Side-chain changes in an antibody Fv directed at a DeoR-like helix-turn-helix protein

A phenylalanine on a helix, flanked by lysines and an arginine, marked the site addressed on a DeoR-like helix-turn-helix domain-containing protein from Eubacteriales. All structures and effects on binding were computed, and none was measured.

Target sequence: MQEEKAIPLNKEVAKETSNQKKLSDREQAIYNLICENKHLTVEQVMAEFDISRATVFKDYAKIKKITGAVYDKNESVWKI

Starting Fv: VH: QVQLQQSGAELMKPGASVKISCKSTGYDEDDDFFEWIKQRPGHGLEWIGEIDPEFDFENYNEKFKGKATFTADTSSNTAYMQLSSLTFEDSAVYYCAREDEDDDFPAYDYWGQGTSVTVSS VL: DIVMTQSPSSLSASLGGRVTITCKASQDVKKELGWYQHRPGKGPRLLIHYSSRLDPGIPSRFSGGGSGRDYSFNISNLEPEDIATYYCLQAYNLLTFGGGTKLEIK

Modelled complex:
Amino acid sequence: MQEEKAIPLNKEVAKETSNQKKLSDREQAIYNLICENKHLTVEQVMAEFDISRATVFKDYAKIKKITGAVYDKNESVWKI
Amino acid sequence: QVQLQQSGAELMKPGASVKISCKSTGYDEDDDFFEWIKQRPGHGLEWIGEIDPEFDFENYNEKFKGKATFTADTSSNTAYMQLSSLTFEDSAVYYCAREDEDDDFPAYDYWGQGTSVTVSS
Amino acid sequence: DIVMTQSPSSLSASLGGRVTITCKASQDVKKELGWYQHRPGKGPRLLIHYSSRLDPGIPSRFSGGGSGRDYSFNISNLEPEDIATYYCLQAYNLLTFGGGTKLEIK
């Protein structure tokens, strides 16, 4: 594990979300954070998972493709 | 083979607007940003900003807000940058770039050939 | 915004020689730093990403390293095709180029 804080997804959360197929453990954890806080910022995700801004947006794109969740930049809020 | 093909050179007058295109081919997934970079003669590379066409999300270098506007057409995998209210300082070569589909770390392997914009009275 | 301070702004060196270029970030960029070559009339070319990883096809005489805020780039055994301007680029949060280093070979 090259990135120090690539914290594995909570196993209970990962088990629930493995039914959605294709989301990685990190992508699923980000989606769960989005569901808990619809004002989640990119910077908060970067810090939580110790990943670059570009990596966060790659994860966001996969989350959008699988779950339909999108960020409304005009209201600064996620729509699930 | 991934390729970024930019539109041709532009000779423009001060005060005009110009729109530069960057067409991406050979990309298996279209979930990466198109990056836009400016190179003025005698100056270094400057990041102008980026657009994620899949997410319809844009980030601008503060210096270029109001100067540059990004759009994209996902059906043709083409990104666009419009430069408005052109001045002589906008004379430059403009590049688009995208990272490799390998998601490990940002690596901008793919660059367009550049679009020369010359602003002359 | 993250500022990248690149040094030196220009270099002159001999064929077969060695040069070192540095970049200092205004904050920790977590090794999300690459080195790019820009020859006149060509588009920029990625040489090194993630501080020290050679991009495929790039000769091993190019090398990089560093972490945190402090990064370095080296070219050994200089060849005529190495005449170019070299840039660091941080890609941790948005993108910021260093000011560039123009390399001449005498």

HC and LC denote the binder's heavy and light chains, each numbered sequentially. In the starting model, HC Phe33, Phe55 and Phe57 gathered around target Phe57, while HC Asp32 and Glu99 formed salt bridges with target Lys58. LC Tyr92 lay against target Met46, Ile51 and Ser52.

(1) HC E99D, in CDR-H3, ranked higher than the start and became the working design. The shorter acid kept the salt bridge to target Lys58 but no longer packed against it. The pose shifted, bringing HC Leu-free CDR-H2 against target Ala61 through HC Phe55, and adding backbone hydrogen bonds from HC Asp100 to target Lys58 and from HC Asp104 to target Thr55. Removing one methylene may have let the loops settle closer.

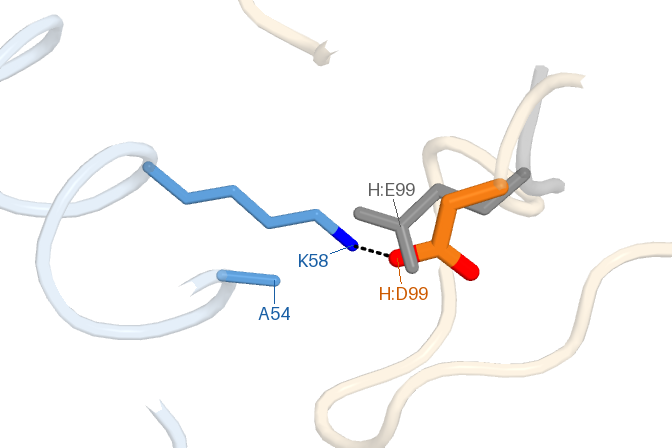
HC E99D, with the old side chain in gray, the new one in orange, and target Ala54 and Lys58 in blue. Throughout, dashed lines are the polar contacts of just the one model drawn; the discussion ignores those that don't recur across predictions.

(2) With HC F57D/HC D100Y/LC Y92N, the modelled interaction got far weaker. HC Asp57 exchanged packing on target Phe57 for a salt bridge to target Arg53, and HC Tyr100 kept the backbone bond to target Lys58. LC Asn92 only grazed the target, losing the tyrosine's packing and its backbone bond to target Arg53. The pose also moved. Losing two aromatic contacts probably outweighed the new polar ones, although no change was isolated.

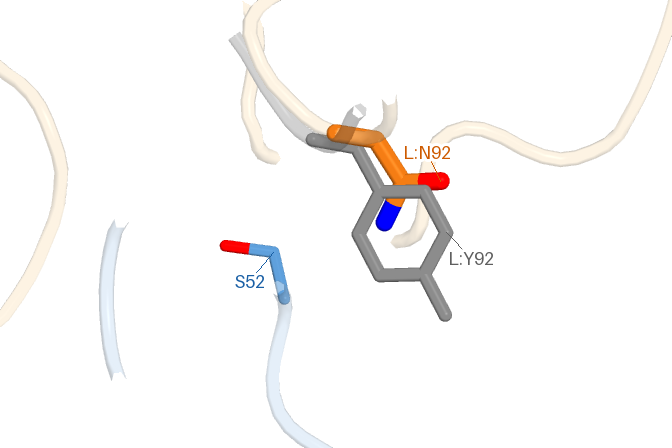
LC Y92N beside target Ser52, with the old binder laid onto the new pose.

(3) HC D56M/HC P106R/LC N93T ranked far lower. In the working design, HC Asp56 made a backbone hydrogen bond to target Lys73, HC Pro106 rested on target Ser52, and LC Asn93 on target Met46. The variant could not be placed reliably, so its contacts were unknown. A long, cationic arginine replacing a compact proline might suit this basic surface poorly, but any of the changes could have been responsible.

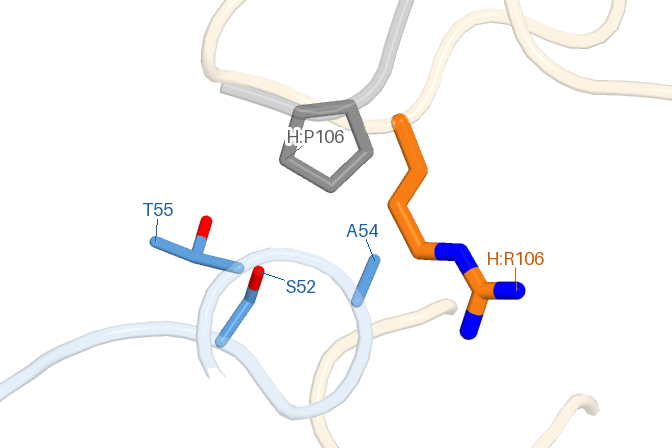
HC P106R with target Ser52, Ala54 and Thr55.

(4) The LC N93G variant was expected to be a weaker binder and was set aside. Glycine removed this CDR-L3 position's contact with target Met46 and merely brushed target Arg53. Elsewhere, HC Glu50 gained a salt bridge to target Arg53 and HC Pro106 met target Ala54, while HC Asp31 left target Ala61. The lost packing, or a more flexible loop, could explain the decline.

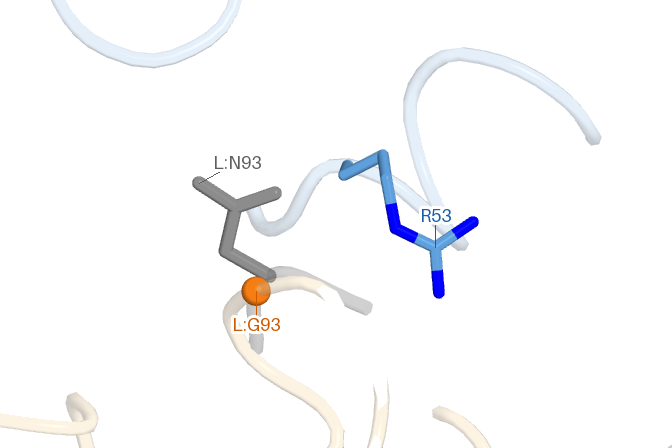
LC N93G near target Arg53, with the old binder superimposed on the new pose.

(5) HC F55L, in CDR-H2, made the modelled interaction stronger and was carried forward. Leucine retained the phenylalanine's contacts with target Tyr60, Ala61 and Lys64 and also reached target Phe57, which the ring had ceased to pack against in the working design. A branched aliphatic side chain apparently fitted this helix face better than a flat ring.

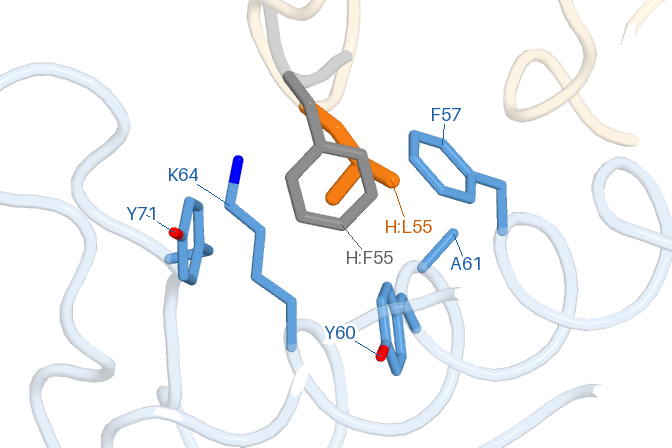
HC F55L among target Phe57, Tyr60, Ala61, Lys64 and Tyr71.

(6) HC D52F ranked higher and joined the working design. Where the CDR-H2 aspartate had scarcely reached target Phe57, phenylalanine packed against target Phe57, Lys58 and Ala61. Covering this largely nonpolar patch with a ring instead of a carboxylate probably supplied the gain. HC Phe33 also met target Ala54, and a salt bridge formed between HC Asp31 and target Lys65 as one between HC Glu54 and target Lys64 broke.

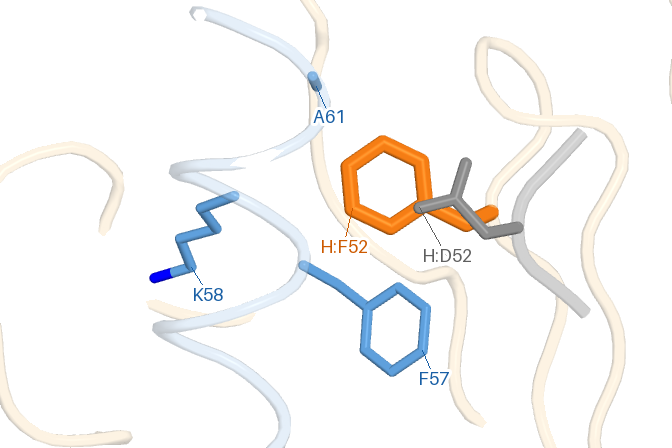
HC D52F with target Phe57, Lys58 and Ala61.

(7) HC F33Y, in CDR-H1, left the ranking about the same and was not kept. With the added hydroxyl, the ring's contacts moved from target Ala54 and Phe57 to target Lys58, and HC Asp32 lost its packing and salt bridge with that lysine. New packing by HC Asp30, Phe52 and Glu54 may have compensated.

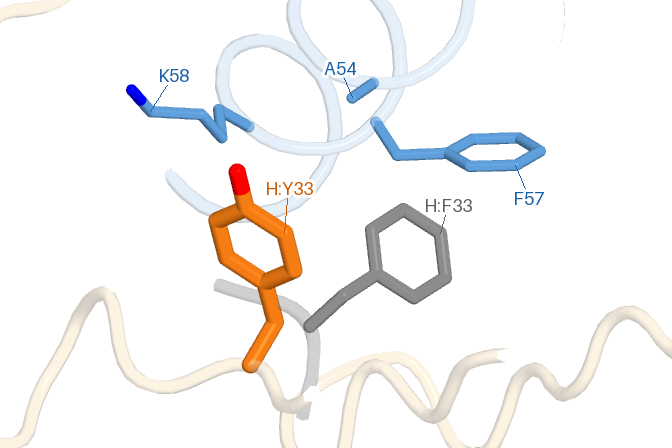
HC F33Y with target Ala54, Phe57 and Lys58.

(8) HC F57Y/HC E101A/LC Y92W was expected to be a stronger binder and became the working design. HC Tyr57 stayed on target Phe57 and added a hydrogen bond to target Arg53, though packing on target Lys73 was lost. LC Trp92 preserved the backbone bond to target Arg53 and spread its larger ring over target Asp50 and Ile51 as well as Met46 and Ser52. HC Ala101 only skimmed target Lys58, replacing a glutamate with no stable contact. HC Glu50 and Glu54 gained salt bridges to target Arg53 and Lys64, respectively. The aromatic changes seemed the likelier contributors, but their effects were not separated.

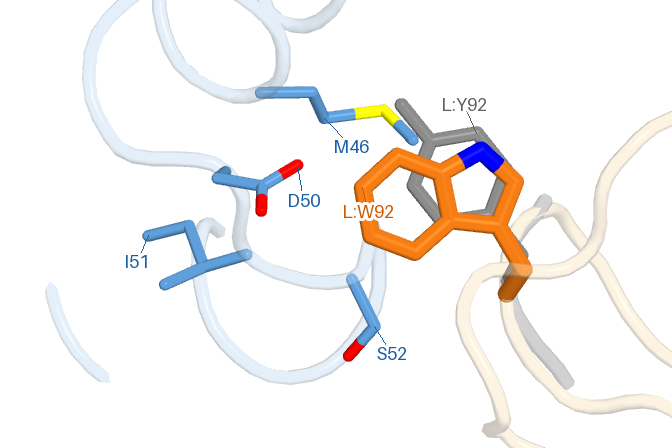
LC Y92W with target Met46, Asp50, Ile51 and Ser52.

(9) After HC D31E, the modelled interaction was essentially unchanged, and the aspartate stayed. The longer acid lost the salt bridge to target Lys65 and made only glancing contact with it and target Ala61. The bridge from HC Glu54 to target Lys64 also disappeared, suggesting that these charge pairs contributed little.

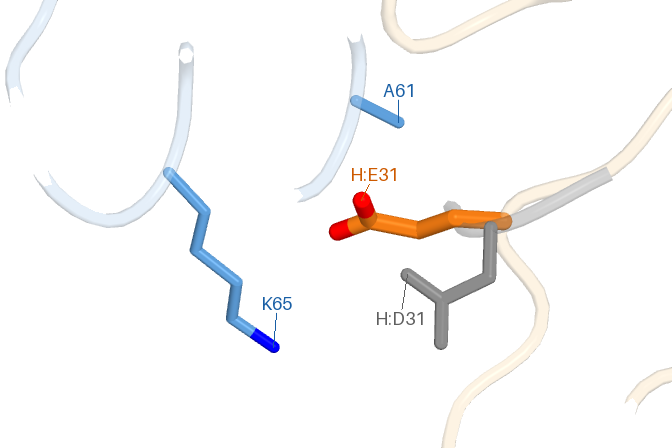
HC D31E near target Ala61 and Lys65.

(10) HC D30Q ranked about level with the working design and was not adopted. Neither side chain held a steady contact with the target, which probably made this CDR-H1 charge dispensable. HC Glu54 again lost its bridge to target Lys64 without evident cost.

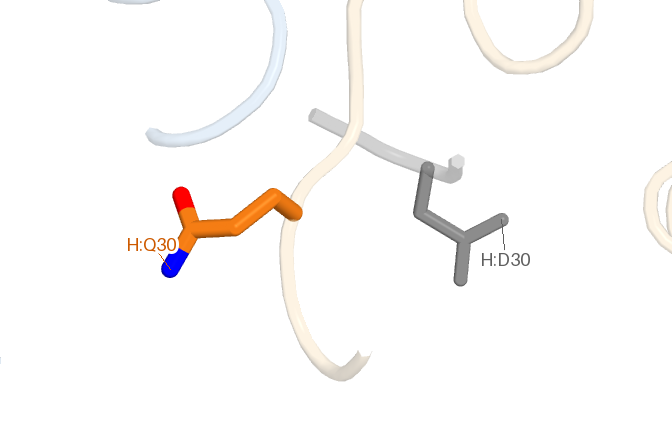
HC D30Q, with the old binder laid onto the new pose and no target residue close enough to draw.

(11) HC D104L, in CDR-H3, was expected to bind about as well and was not retained. Aspartate had made a salt bridge to target Arg26 and a backbone hydrogen bond to target Thr55, whereas leucine leaned on target Ile7. The nonpolar contact may have offset the loss, or the polar ones may have been worth little.

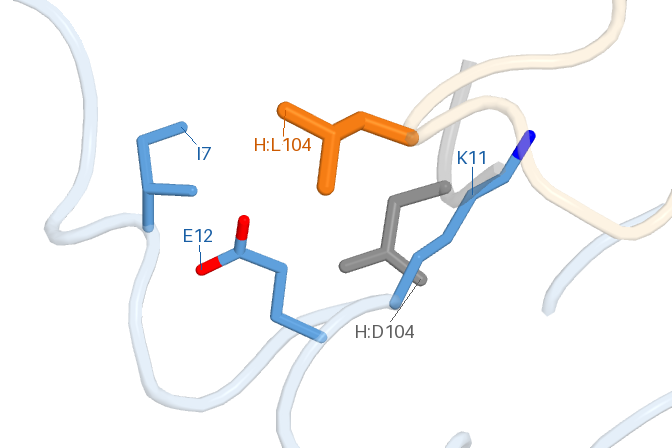
HC D104L with target Ile7, Lys11 and Glu12, the old binder overlaid on the new pose.

(12) HC Y108D made little difference to the ranking, so the tyrosine remained. It had only brushed target Ala54, and aspartate found no lasting partner. HC Asp56 gained a salt bridge to target Lys73 and HC Pro106 reached target Ala54, while HC Glu50 and Asp104 lost their polar contacts. These exchanges appeared to balance.

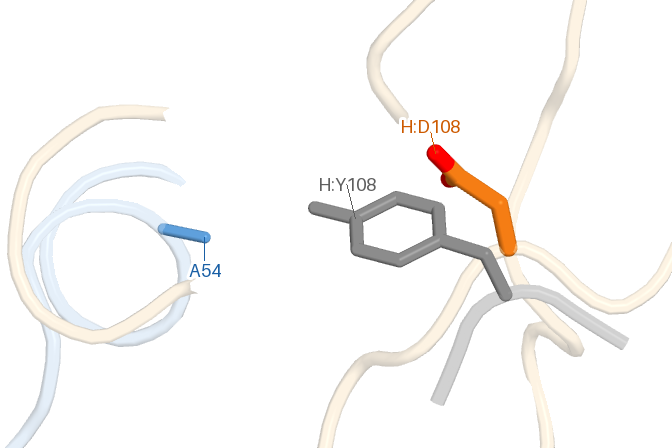
HC Y108D near target Ala54.

(13) HC F52Y/HC Y57K/HC D104A made the modelled interaction weaker and was dropped. HC Tyr52 held target Phe57 but no longer Lys58 or Ala61. HC Lys57 also stayed on target Phe57, yet lost the hydrogen bond to target Arg53, a residue of like charge. HC Ala104 gave up both of the aspartate's polar contacts. HC Phe33 moved from target Ala54 and Phe57 to Lys58, which lost its bridge to HC Asp32. Disturbed packing around target Phe57 was a plausible cause, though not traceable to one change.

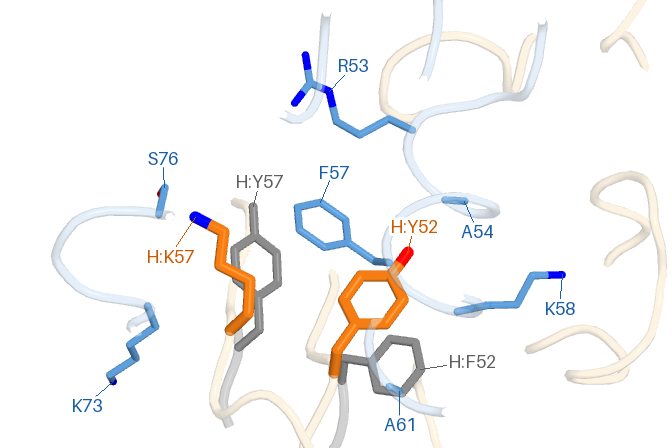
HC F52Y/HC Y57K amid target residues including Arg53, Ala54, Phe57, Lys58 and Ala61.

(14) HC A101K ranked about the same, leaving the working design as it was. Like alanine, lysine made only marginal contact with target Lys58, and HC Pro106 came away from target Ser52. The position was probably too peripheral for a positive charge to matter.

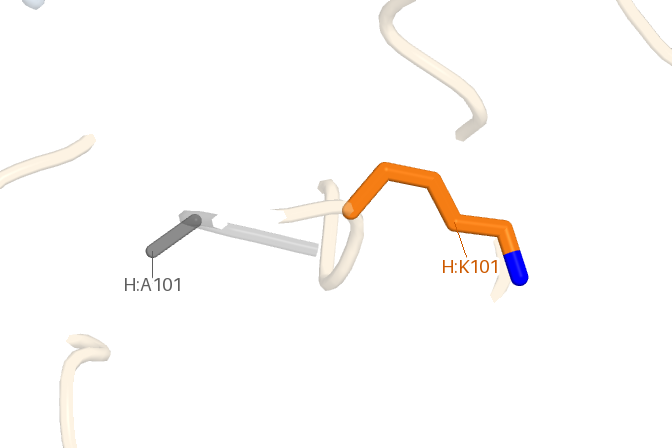
HC A101K, with the old binder superimposed on the new pose and no target residue near enough to show.

(15) With HC D104N, predicted binding held steady, and the change was not taken up. The neutral amide lost the salt bridge to target Arg26 and the backbone bond to target Thr55, which it now only grazed. Since nothing replaced them, these contacts appeared to add little, consistent with variant 11.

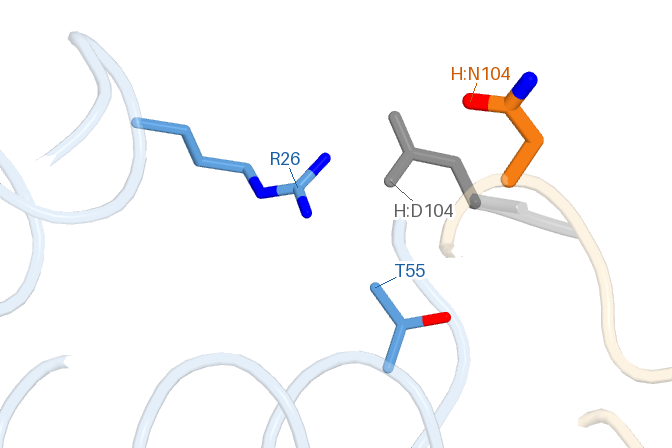
HC D104N with target Arg26 and Thr55.

(16) HC F52V/HC N59D/LC W92Q was expected to be a far weaker binder and was discarded. HC Val52 kept none of the phenylalanine's packing. LC Gln92 retained target Ser52 and the backbone bond to target Arg53 but lost target Met46, Asp50 and Ile51. HC Asp59 turned a faint contact with target Arg53 into a salt bridge, while HC Asp32 and Glu50 lost their bridges and HC Pro106 left target Ser52. As in variant 2, a new charge pair apparently could not make up for two missing rings, although the changes were only assessed together.

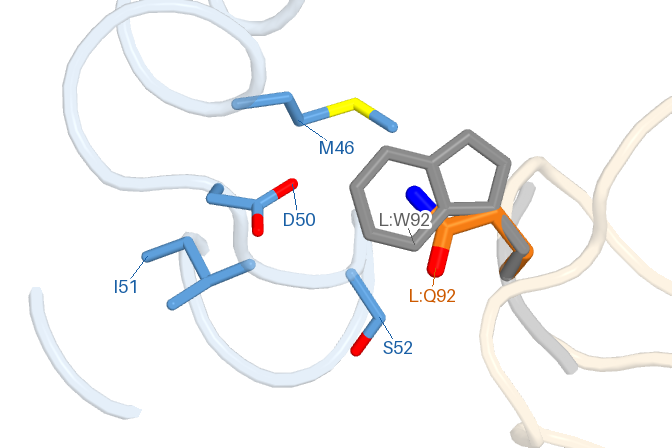
LC W92Q with target Met46, Asp50, Ile51 and Ser52.

The best design overall was variant 8, which carried HC D52F/F55L/F57Y/E99D/E101A and LC Y92W. It ranked far higher than the start, and its interface was predicted with confidence.

Final Fv: VH: QVQLQQSGAELMKPGASVKISCKSTGYDEDDDFFEWIKQRPGHGLEWIGEIFPELDYENYNEKFKGKATFTADTSSNTAYMQLSSLTFEDSAVYYCARDDADDDFPAYDYWGQGTSVTVSS VL: DIVMTQSPSSLSASLGGRVTITCKASQDVKKELGWYQHRPGKGPRLLIHYSSRLDPGIPSRFSGGGSGRDYSFNISNLEPEDIATYYCLQAWNLLTFGGGTKLEIK

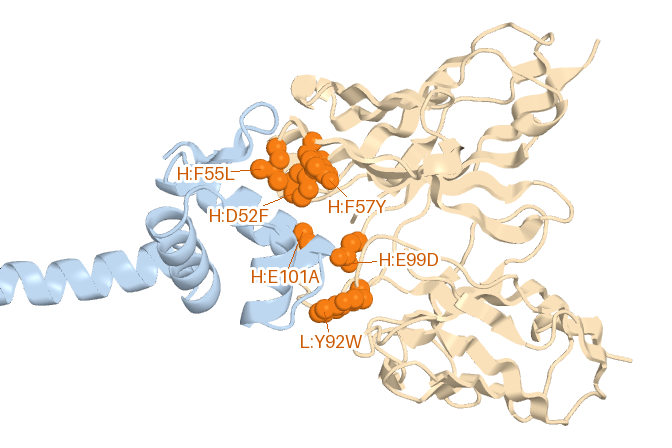
The final complex, with the target in pale blue, the binder in pale orange, and side chains that differ from the start as orange spheres.

The predictions favored a binder that covered two nonpolar patches. Around target Phe57 and Ala61, they preferred phenylalanine at HC 52 and leucine at HC 55, each supported by a single change, alongside aromatic residues at HC 33 and HC 57. Over target Met46, Ile51 and Ser52, they favored a large ring at LC 92 and asparagine over glycine at LC 93. Support for HC Tyr57 and LC Trp92 came only from combined changes.

Among the charges, a short acid at HC 99 was preferred opposite target Lys58, whereas HC 30, 31, 101, 104 and 108 tolerated the single changes tried. The predictions argued against the combination HC D56M/HC P106R/LC N93T, and against combinations that traded the rings at HC 52, HC 57 or LC 92 for smaller, polar or charged side chains, even when a new salt bridge formed.